# Mutating a nanobody against major sperm protein

The target was major sperm protein from Steinernema.

Target sequence: MSSRLRLNSRKSQFSSEELESSGPDGPIQEPDFKDEETWRRMEKLIPQNSLEAIDITKPVVEVGSIRLAIGKEQVELSEEAVQELYIIRNFASESSITLTFKANTVLYGLRYLIKTTSFEQKGVALRLNFGMILPSKQEQVHTVYLDLSRLPKLDNEDYHKFYLELGTDDGRLFAQRVFKLSLKDVKGIKDHESFDDVF

Starting nanobody, numbered sequentially along its chain: QVQLQESGGGLVQPGGSLRLSCAASGSISGFPIVGWYRQDPGKGRELVALIVGRSATKYAGSVKGRFTISRDNAKNTVYLEMSSLKPEDTAVYYCNAVDLSGTRFPQQFWGQGTQVTVSS

Predicted starting complex, target first:
Amino acid sequence: MSSRLRLNSRKSQFSSEELESSGPDGPIQEPDFKDEETWRRMEKLIPQNSLEAIDITKPVVEVGSIRLAIGKEQVELSEEAVQELYIIRNFASESSITLTFKANTVLYGLRYLIKTTSFEQKGVALRLNFGMILPSKQEQVHTVYLDLSRLPKLDNEDYHKFYLELGTDDGRLFAQRVFKLSLKDVKGIKDHESFDDVF
Amino acid sequence: QVQLQESGGGLVQPGGSLRLSCAASGSISGFPIVGWYRQDPGKGRELVALIVGRSATKYAGSVKGRFTISRDNAKNTVYLEMSSLKPEDTAVYYCNAVDLSGTRFPQQFWGQGTQVTVSS
């Protein structure tokens, strides 16, 4: 089920209290996967169909896509390039990020972070804890909804930089995507007026 | 970081049995996945069987019911009991241990292989 982040004031815009997805708010303490007793306990929780999906010849997590929808723009974010977006602020109010992935092994402590730097503000904008992920032949799809129109205004020609990270808190990084967002304020446009209304 | 040594291969007639052993140079109890793979001449390596943890097992469809994988962590050894052997089971068999601490790919450790030949 999709998670939602609401952006408010600077401090409260990234509060996890408005976003209910799973697990604890903070970092996940990883079990020691090299510890035999830990694996003994976890193997009891692995269904046979999950065992059948294990493939050690593939990446631990296969990321299918990370797609950003903001305004009328829909962009698949690539590992190789930083996407730069220029969006009129009012059009960023209904934004989403859709993540698809599958695991080829049993994986514990998986989480998705959306980090941002803006106007010297640091922090995690969203944390989605997946916890234990069982291997599967089918991709999982997760959509996070954001109101990016509420990002703080920045000095002239500055941008918000977002780091989207799928990984674990012990330092395993399975995917990272980066995009830059410049929000343009348009004088005179109100909530009930749009560019379509002008024409 | 671990060395694996296979043994127990050889020539056997169709319908026969073999037990392969894989001795590790160190503790295998810290490796959550261990297994056996095989390779025909001119082909890639294919899964035969693996264990997750102590007893959760997966088998290739072609060997299910005929082969049994096991591990003995006290002896640092992985076994493959093969029965009802067929000519198509002829291959080099490789032992494998997997460390899941890698960033994107499971870190894999392989033995040198042992030949199994099923021929009349």

Every structure and outcome described here was computed, and none was measured in an experiment.

## 1. Positions 30, 33 and 102

The first mutant combined G to S at position 30, I to S at position 33 and G to K at position 102. In CDR1, I33 had rested on target I56 and G30 had grazed target F33 and K34, while G102 in CDR3 had brushed target R172.

The predicted effect was strongly negative, and the mutations were dropped. No reliable pose emerged. Lost hydrophobic contact at position 33 was a plausible cause, though it could not be separated from the other changes.

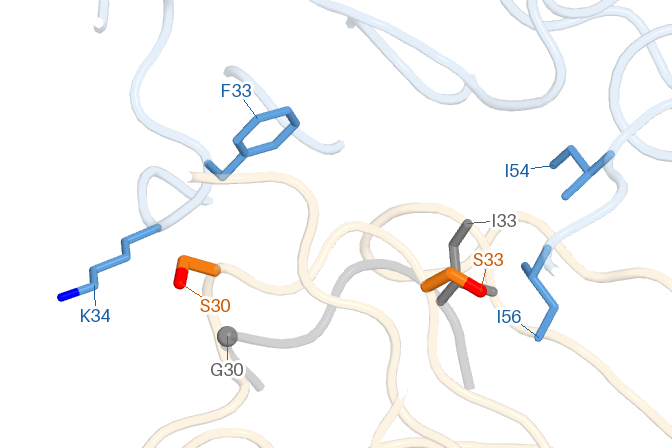
G to S at position 30 and I to S at position 33, with old side chains gray, new ones orange and target F33, K34, I54 and I56 blue. Throughout, dashed lines are the polar contacts of just the one model drawn; only those that persist from model to model count as bonds in the text.

## 2. Position 33

I to T at position 33 altered only the isoleucine lying against target I56. This mutant ranked far lower than the parent sequence and was discarded. It could not be placed with confidence. Threonine keeps isoleucine's branching but is smaller and carries a hydroxyl, so the site probably needed nonpolar bulk.

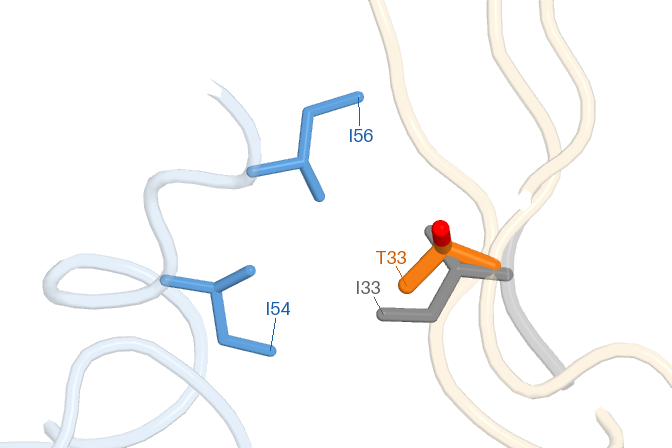
I to T at position 33, overlaid on the parent pose near target I54 and I56.

## 3. Positions 56, 101 and 105

A to H at position 56 came with S to R at position 101 and F to V at position 105. A56 in CDR2 had touched target L51. In CDR3, S101 had skimmed target R172, and F105 had lain against target K58 and P59.

The mutant underperformed badly in silico and was not kept. With no dependable pose, the cause remained open, although removing the aromatic ring at position 105 was one candidate.

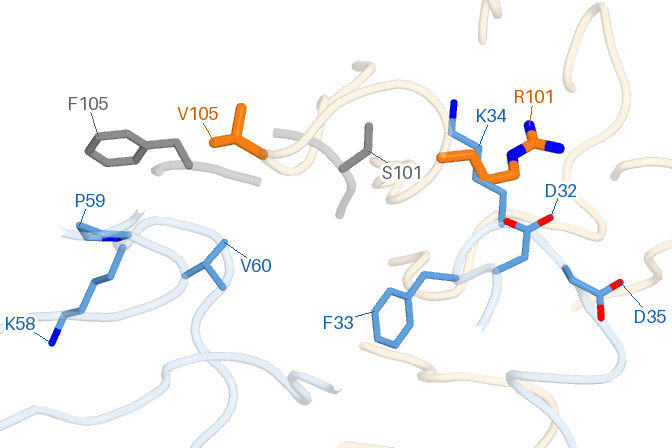
F to V at position 105 and S to R at position 101, overlaid on the parent pose with target residues including F33, K58 and P59.

## 4. Positions 32, 54 and 106

The mutations were P to M at position 32, R to D at position 54 and P to W at position 106. Binder P32 had contacted target W39, and P106 target I56 and V60. R54 had sat near the like charge of target R40, its backbone hydrogen-bonded to target E43.

The set was predicted to destabilize the complex greatly and was rejected. No trustworthy pose was found. Aspartate may have been repelled by target E36 and E43, or tryptophan may have disrupted a closely fitting CDR3.

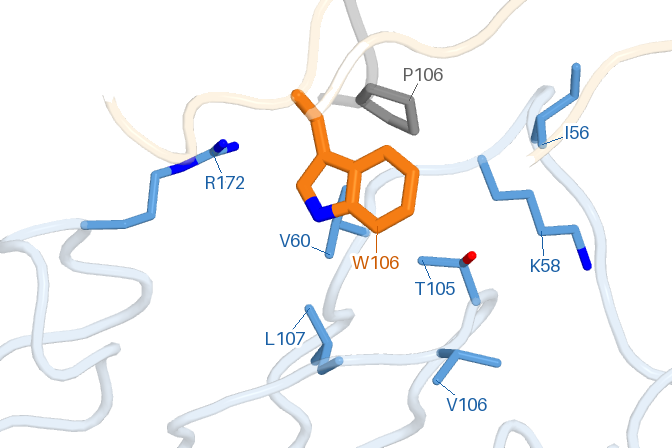
P to W at position 106, among target residues including I56, V60, T105 and R172.

## 5. Position 105

F to P at position 105 replaced the ring that lay on target K58 and P59. The mutant ranked lower, so the parent sequence stayed. Its placement was uncertain, but proline offers less contact surface and restricts the backbone, and either could have unsettled CDR3.

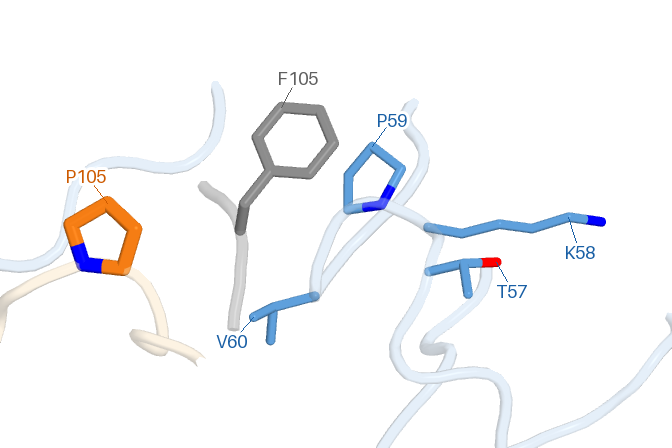
F to P at position 105, overlaid on the parent pose beside target T57 through V60.

## 6. Positions 54, 56 and 98

This mutant carried R to W at position 54, A to R at position 56 and V to F at position 98. R54 had been close to target R40 and backbone-bonded to E43, while A56 and V98 had touched target L51 and I56 respectively.

It ranked about level with the parent sequence and was not adopted. W54 kept the backbone bond, lay against target E36, W39 and R40, and hydrogen-bonded to the target F33 backbone. R56 bonded to target Q48 and the backbone of E43 and I46, and F98 stayed on target I56. Binder V52 lost target W39 and P106 lost target I56, perhaps offsetting the gains.

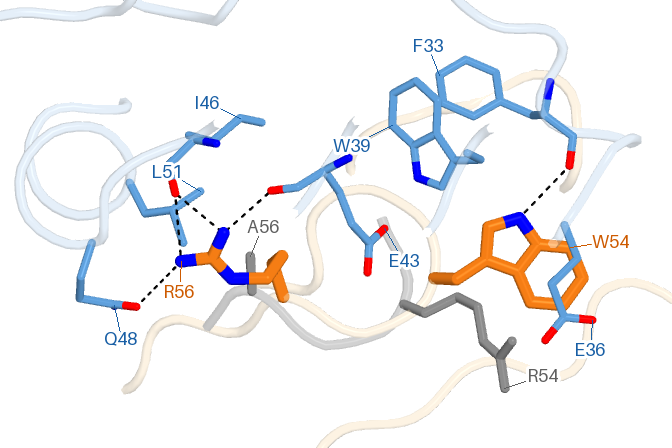
R to W at position 54 and A to R at position 56, with target residues including F33, W39, E43 and Q48.

## 7. Positions 29, 30 and 104

S to F at position 29 accompanied G to N at position 30 and R to G at position 104. S29 had contacted target E36, G30 had grazed target F33 and K34, and R104 had shared a backbone-to-backbone hydrogen bond with target V60.

The predicted effect was neutral, and the parent sequence was retained. F29 and N30 made only glancing contact. Binder T103 gained target R172 and F174, F105 gained target T57, and V52 lost target W39. G104 preserved the backbone bond, suggesting that the arginine side chain was dispensable.

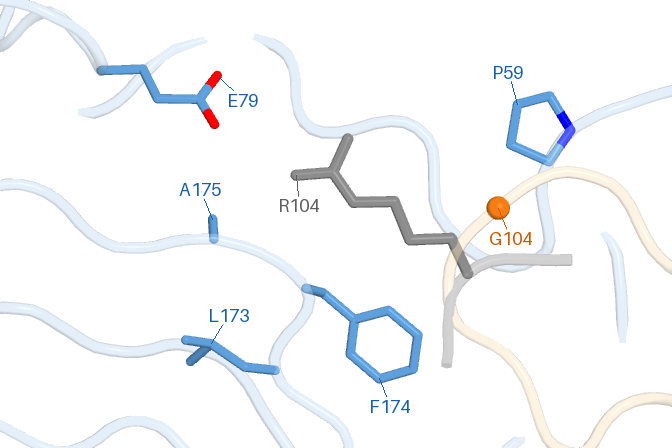
R to G at position 104, near target P59, E79, L173, F174 and A175.

## 8. Position 54

R to K at position 54 exchanged the basic residue near target R40 and E43 for another. The ranking hardly moved, and the mutation was left behind. K54 kept the backbone bond to target E43 and formed a salt bridge with target E36, while V52 lost target W39. Salt bridges often yield little once the cost of shedding water is paid, which may have applied here.

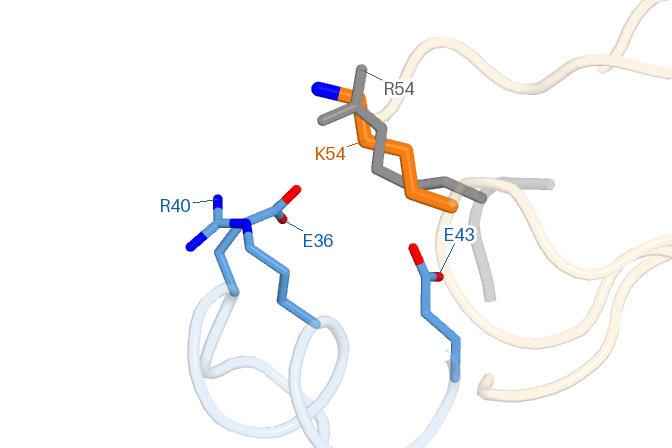
R to K at position 54, with target E36, R40 and E43.

## 9. Position 50

L to I at position 50 reshaped a CDR2 side chain that had scarcely reached target I54. It was expected neither to help nor to hurt, and was not kept. I50 settled against target I54, but V52 lost target W39, possibly an even exchange of hydrophobic contact.

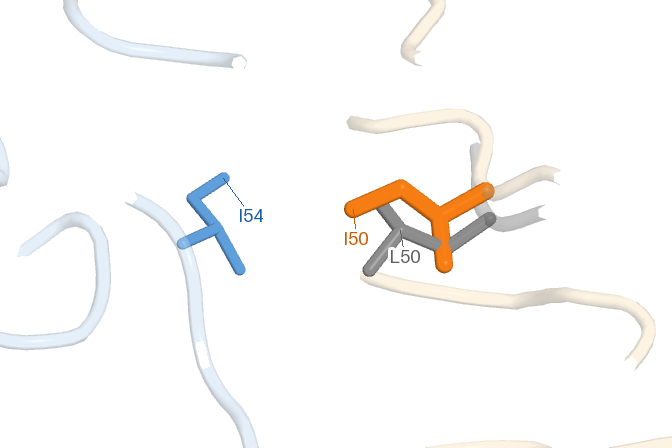
L to I at position 50, beside target I54.

## 10. Position 32

P to L at position 32 replaced the CDR1 proline resting on target W39. The mutant performed much like the parent sequence in silico and was set aside. Leucine met the same tryptophan, so either nonpolar residue apparently served.

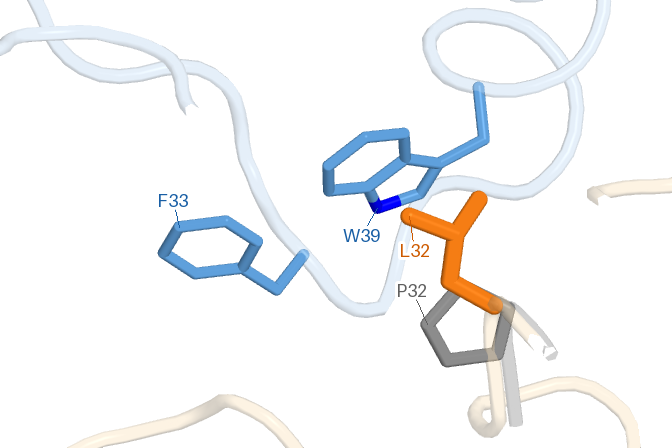
P to L at position 32, with target F33 and W39.

## 11. Position 105

F to E at position 105 put an acid in place of the ring against target K58 and P59. The predicted effect was severely negative, and phenylalanine was retained. No credible pose remained. Glutamate might seem a natural partner for lysine, but this result and the proline mutant suggested that the site favored a broad nonpolar face.

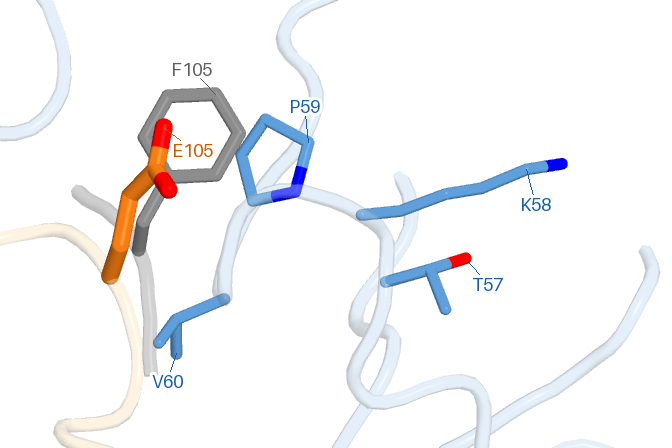
F to E at position 105, beside target T57 through V60.

## 12. Position 30

G to E at position 30 added a side chain where glycine had brushed target F33 and K34. The mutant ranked about the same and was not carried forward. Binder E30 leaned on target K34 without forming a salt bridge, a contact probably too peripheral to matter.

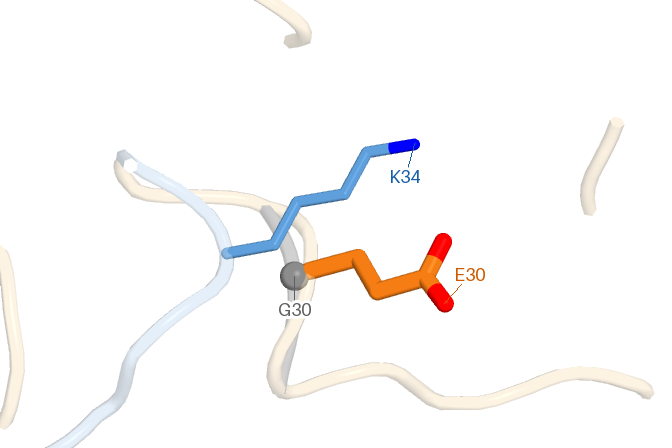
G to E at position 30, next to target K34.

## 13. Position 104

R to E at position 104 reversed the charge of the residue paired with the target V60 backbone. Predicted stability was essentially unchanged, and the parent sequence stood. The hydrogen bond persisted, as it had with glycine, consistent with a main-chain contact that tolerated either charge.

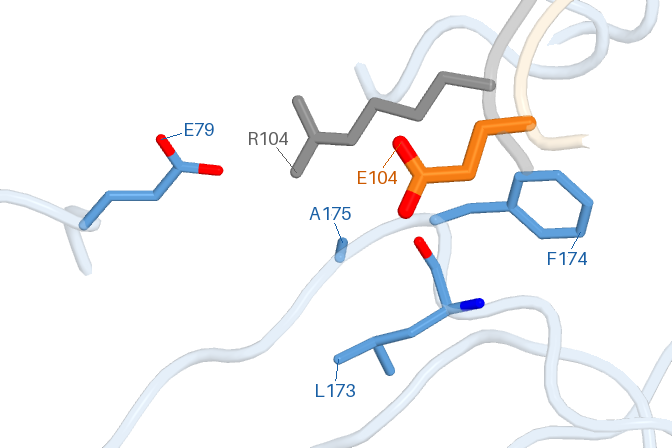
R to E at position 104, near target E79, L173, F174 and A175.

## 14. Position 102

G to S at position 102 modified a CDR3 residue in faint contact with target R172. The predicted effect was negligible, so glycine stayed. Serine touched that arginine just as lightly and seemed to add nothing.

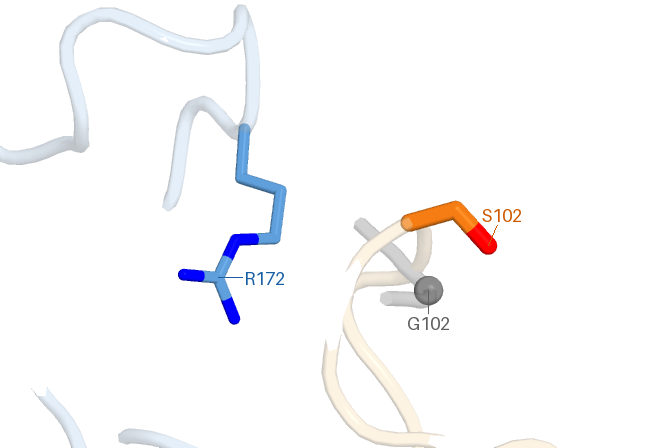
G to S at position 102, next to target R172.

## 15. Position 58

K to N at position 58 shortened a CDR2 side chain that had lain on target E52 and hydrogen-bonded to the backbone of target E52 and I54. The mutant ranked higher and became the parent sequence.

N58 gave up those bonds and nestled against target L51 and E52. The contacts alone did not explain the gain, though a short neutral amide may have been cheaper to bury than a flexible, charged lysine.

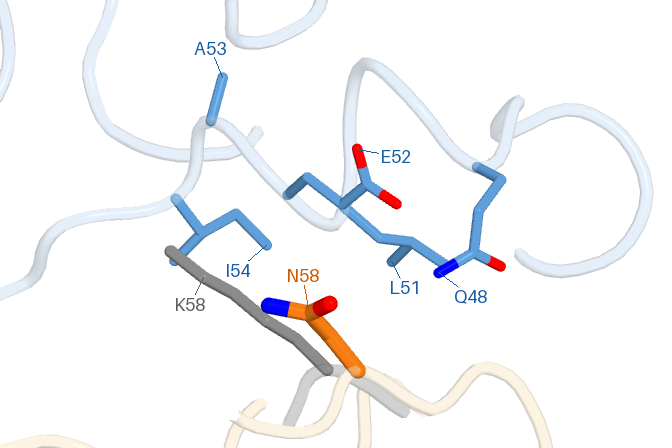
K to N at position 58, with target Q48 and L51 through I54.

## 16. Positions 32, 53 and 104

P to R at position 32 was joined by G to L at position 53 and R to I at position 104. P32 had rested on target W39, and G53 had only skimmed target W39 and E43. In this parent sequence, R104 had a salt bridge with target E79 besides its backbone bond to V60.

The mutant outperformed the parent sequence in silico and replaced it. R32 formed a salt bridge with target E30 and touched target F33. L53 fitted against target F33, W39, E43 and V106, while I104 kept the backbone bond and traded its salt bridge for contact with target F174. Elsewhere, binder R54 gained target F33 and V52 gained target I54, but V52 and L100 lost target W39, and binder T57 lost its bond to target Q48.

Leucine filling a largely hydrophobic hollow was an attractive explanation, but none of these mutations was tested alone.

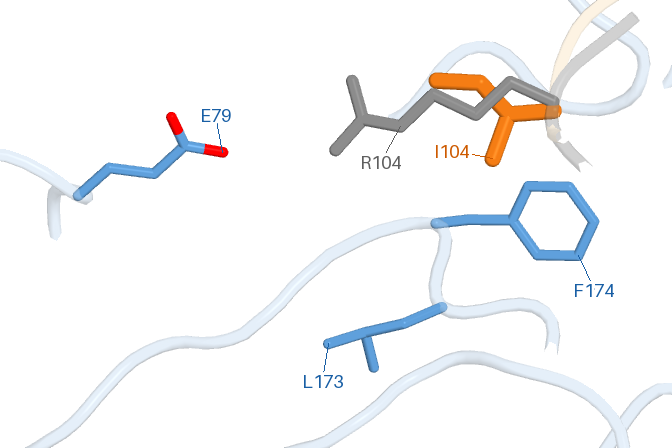
R to I at position 104, near target E79, L173 and F174.

## 17. Positions 32, 55 and 58

The mutations were R to L at position 32, S to T at position 55 and N to D at position 58. R32 had engaged target E30 and F33, and S55 had hydrogen-bonded to target R40 and E43. N58 had bonded to target Q48 while touching L51 and E52.

The combination was expected to hurt substantially and was abandoned. L32 kept target F33 but lost the salt bridge, and T55 kept target E43 but lost R40. D58 still bonded to target Q48 but brought a negative charge close to target E52. Binder L53 gained target I46, whereas R54 no longer lay against target F33 and A56 lost its backbone bond to target E43. Poorer charge pairing and a thinner hydrogen-bond network were likely causes, with no single mutation isolated.

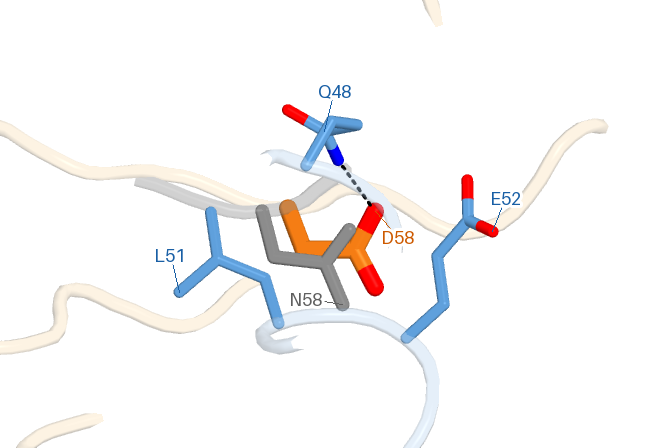
N to D at position 58, with target Q48, L51 and E52.

## The resulting design

The best design was mutant 16, which ranked far higher than the starting nanobody and had a confidently predicted interface. It carried P to R at position 32, G to L at position 53, K to N at position 58 and R to I at position 104.

Final sequence: QVQLQESGGGLVQPGGSLRLSCAASGSISGFRIVGWYRQDPGKGRELVALIVLRSATNYAGSVKGRFTISRDNAKNTVYLEMSSLKPEDTAVYYCNAVDLSGTIFPQQFWGQGTQVTVSS

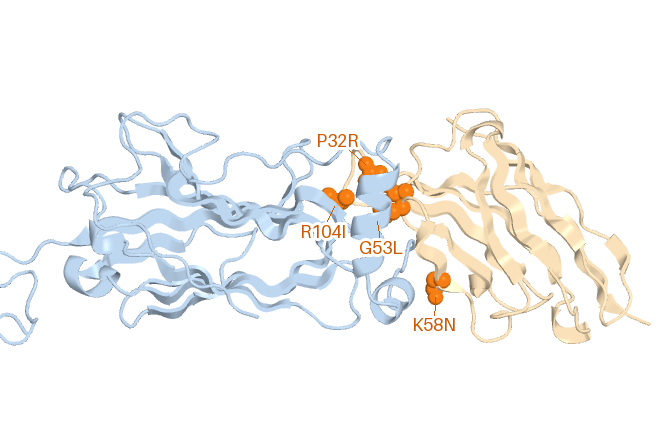
The whole final complex, with the target pale blue, the binder pale orange and side chains that differ from the start as orange spheres.

## What the predictions favored

The predictions favored nonpolar cover over the target loop from I54 to V60. Binder Y37, V98, P106 and Q108 gathered around target I56, with L50 and V52 on target I54. Single mutations supported keeping phenylalanine at position 105, against target P59, and isoleucine at position 33, which began on target I56 and ended on target T105.

Along the target helices, CDR2 carried the interface. The favored arrangement had hydrophobic L53 against target F33 and W39, the backbone of binder residues 54 to 56 bonded to target E43, and S55 bonded to target R40. A neutral asparagine at position 58 was the only change predicted to help on its own. Basic R32 opposite target E30 and nonpolar I104 on target F174 were favored as a group with L53, although every residue tried at position 104 kept the backbone bond to target V60.

The predictions argued against small polar residues at position 33 and against losing the ring at position 105. More tentatively, since the evidence came from combined mutations, they disfavored acids at positions 54 and 58 near the target's glutamates, and tryptophan at position 106.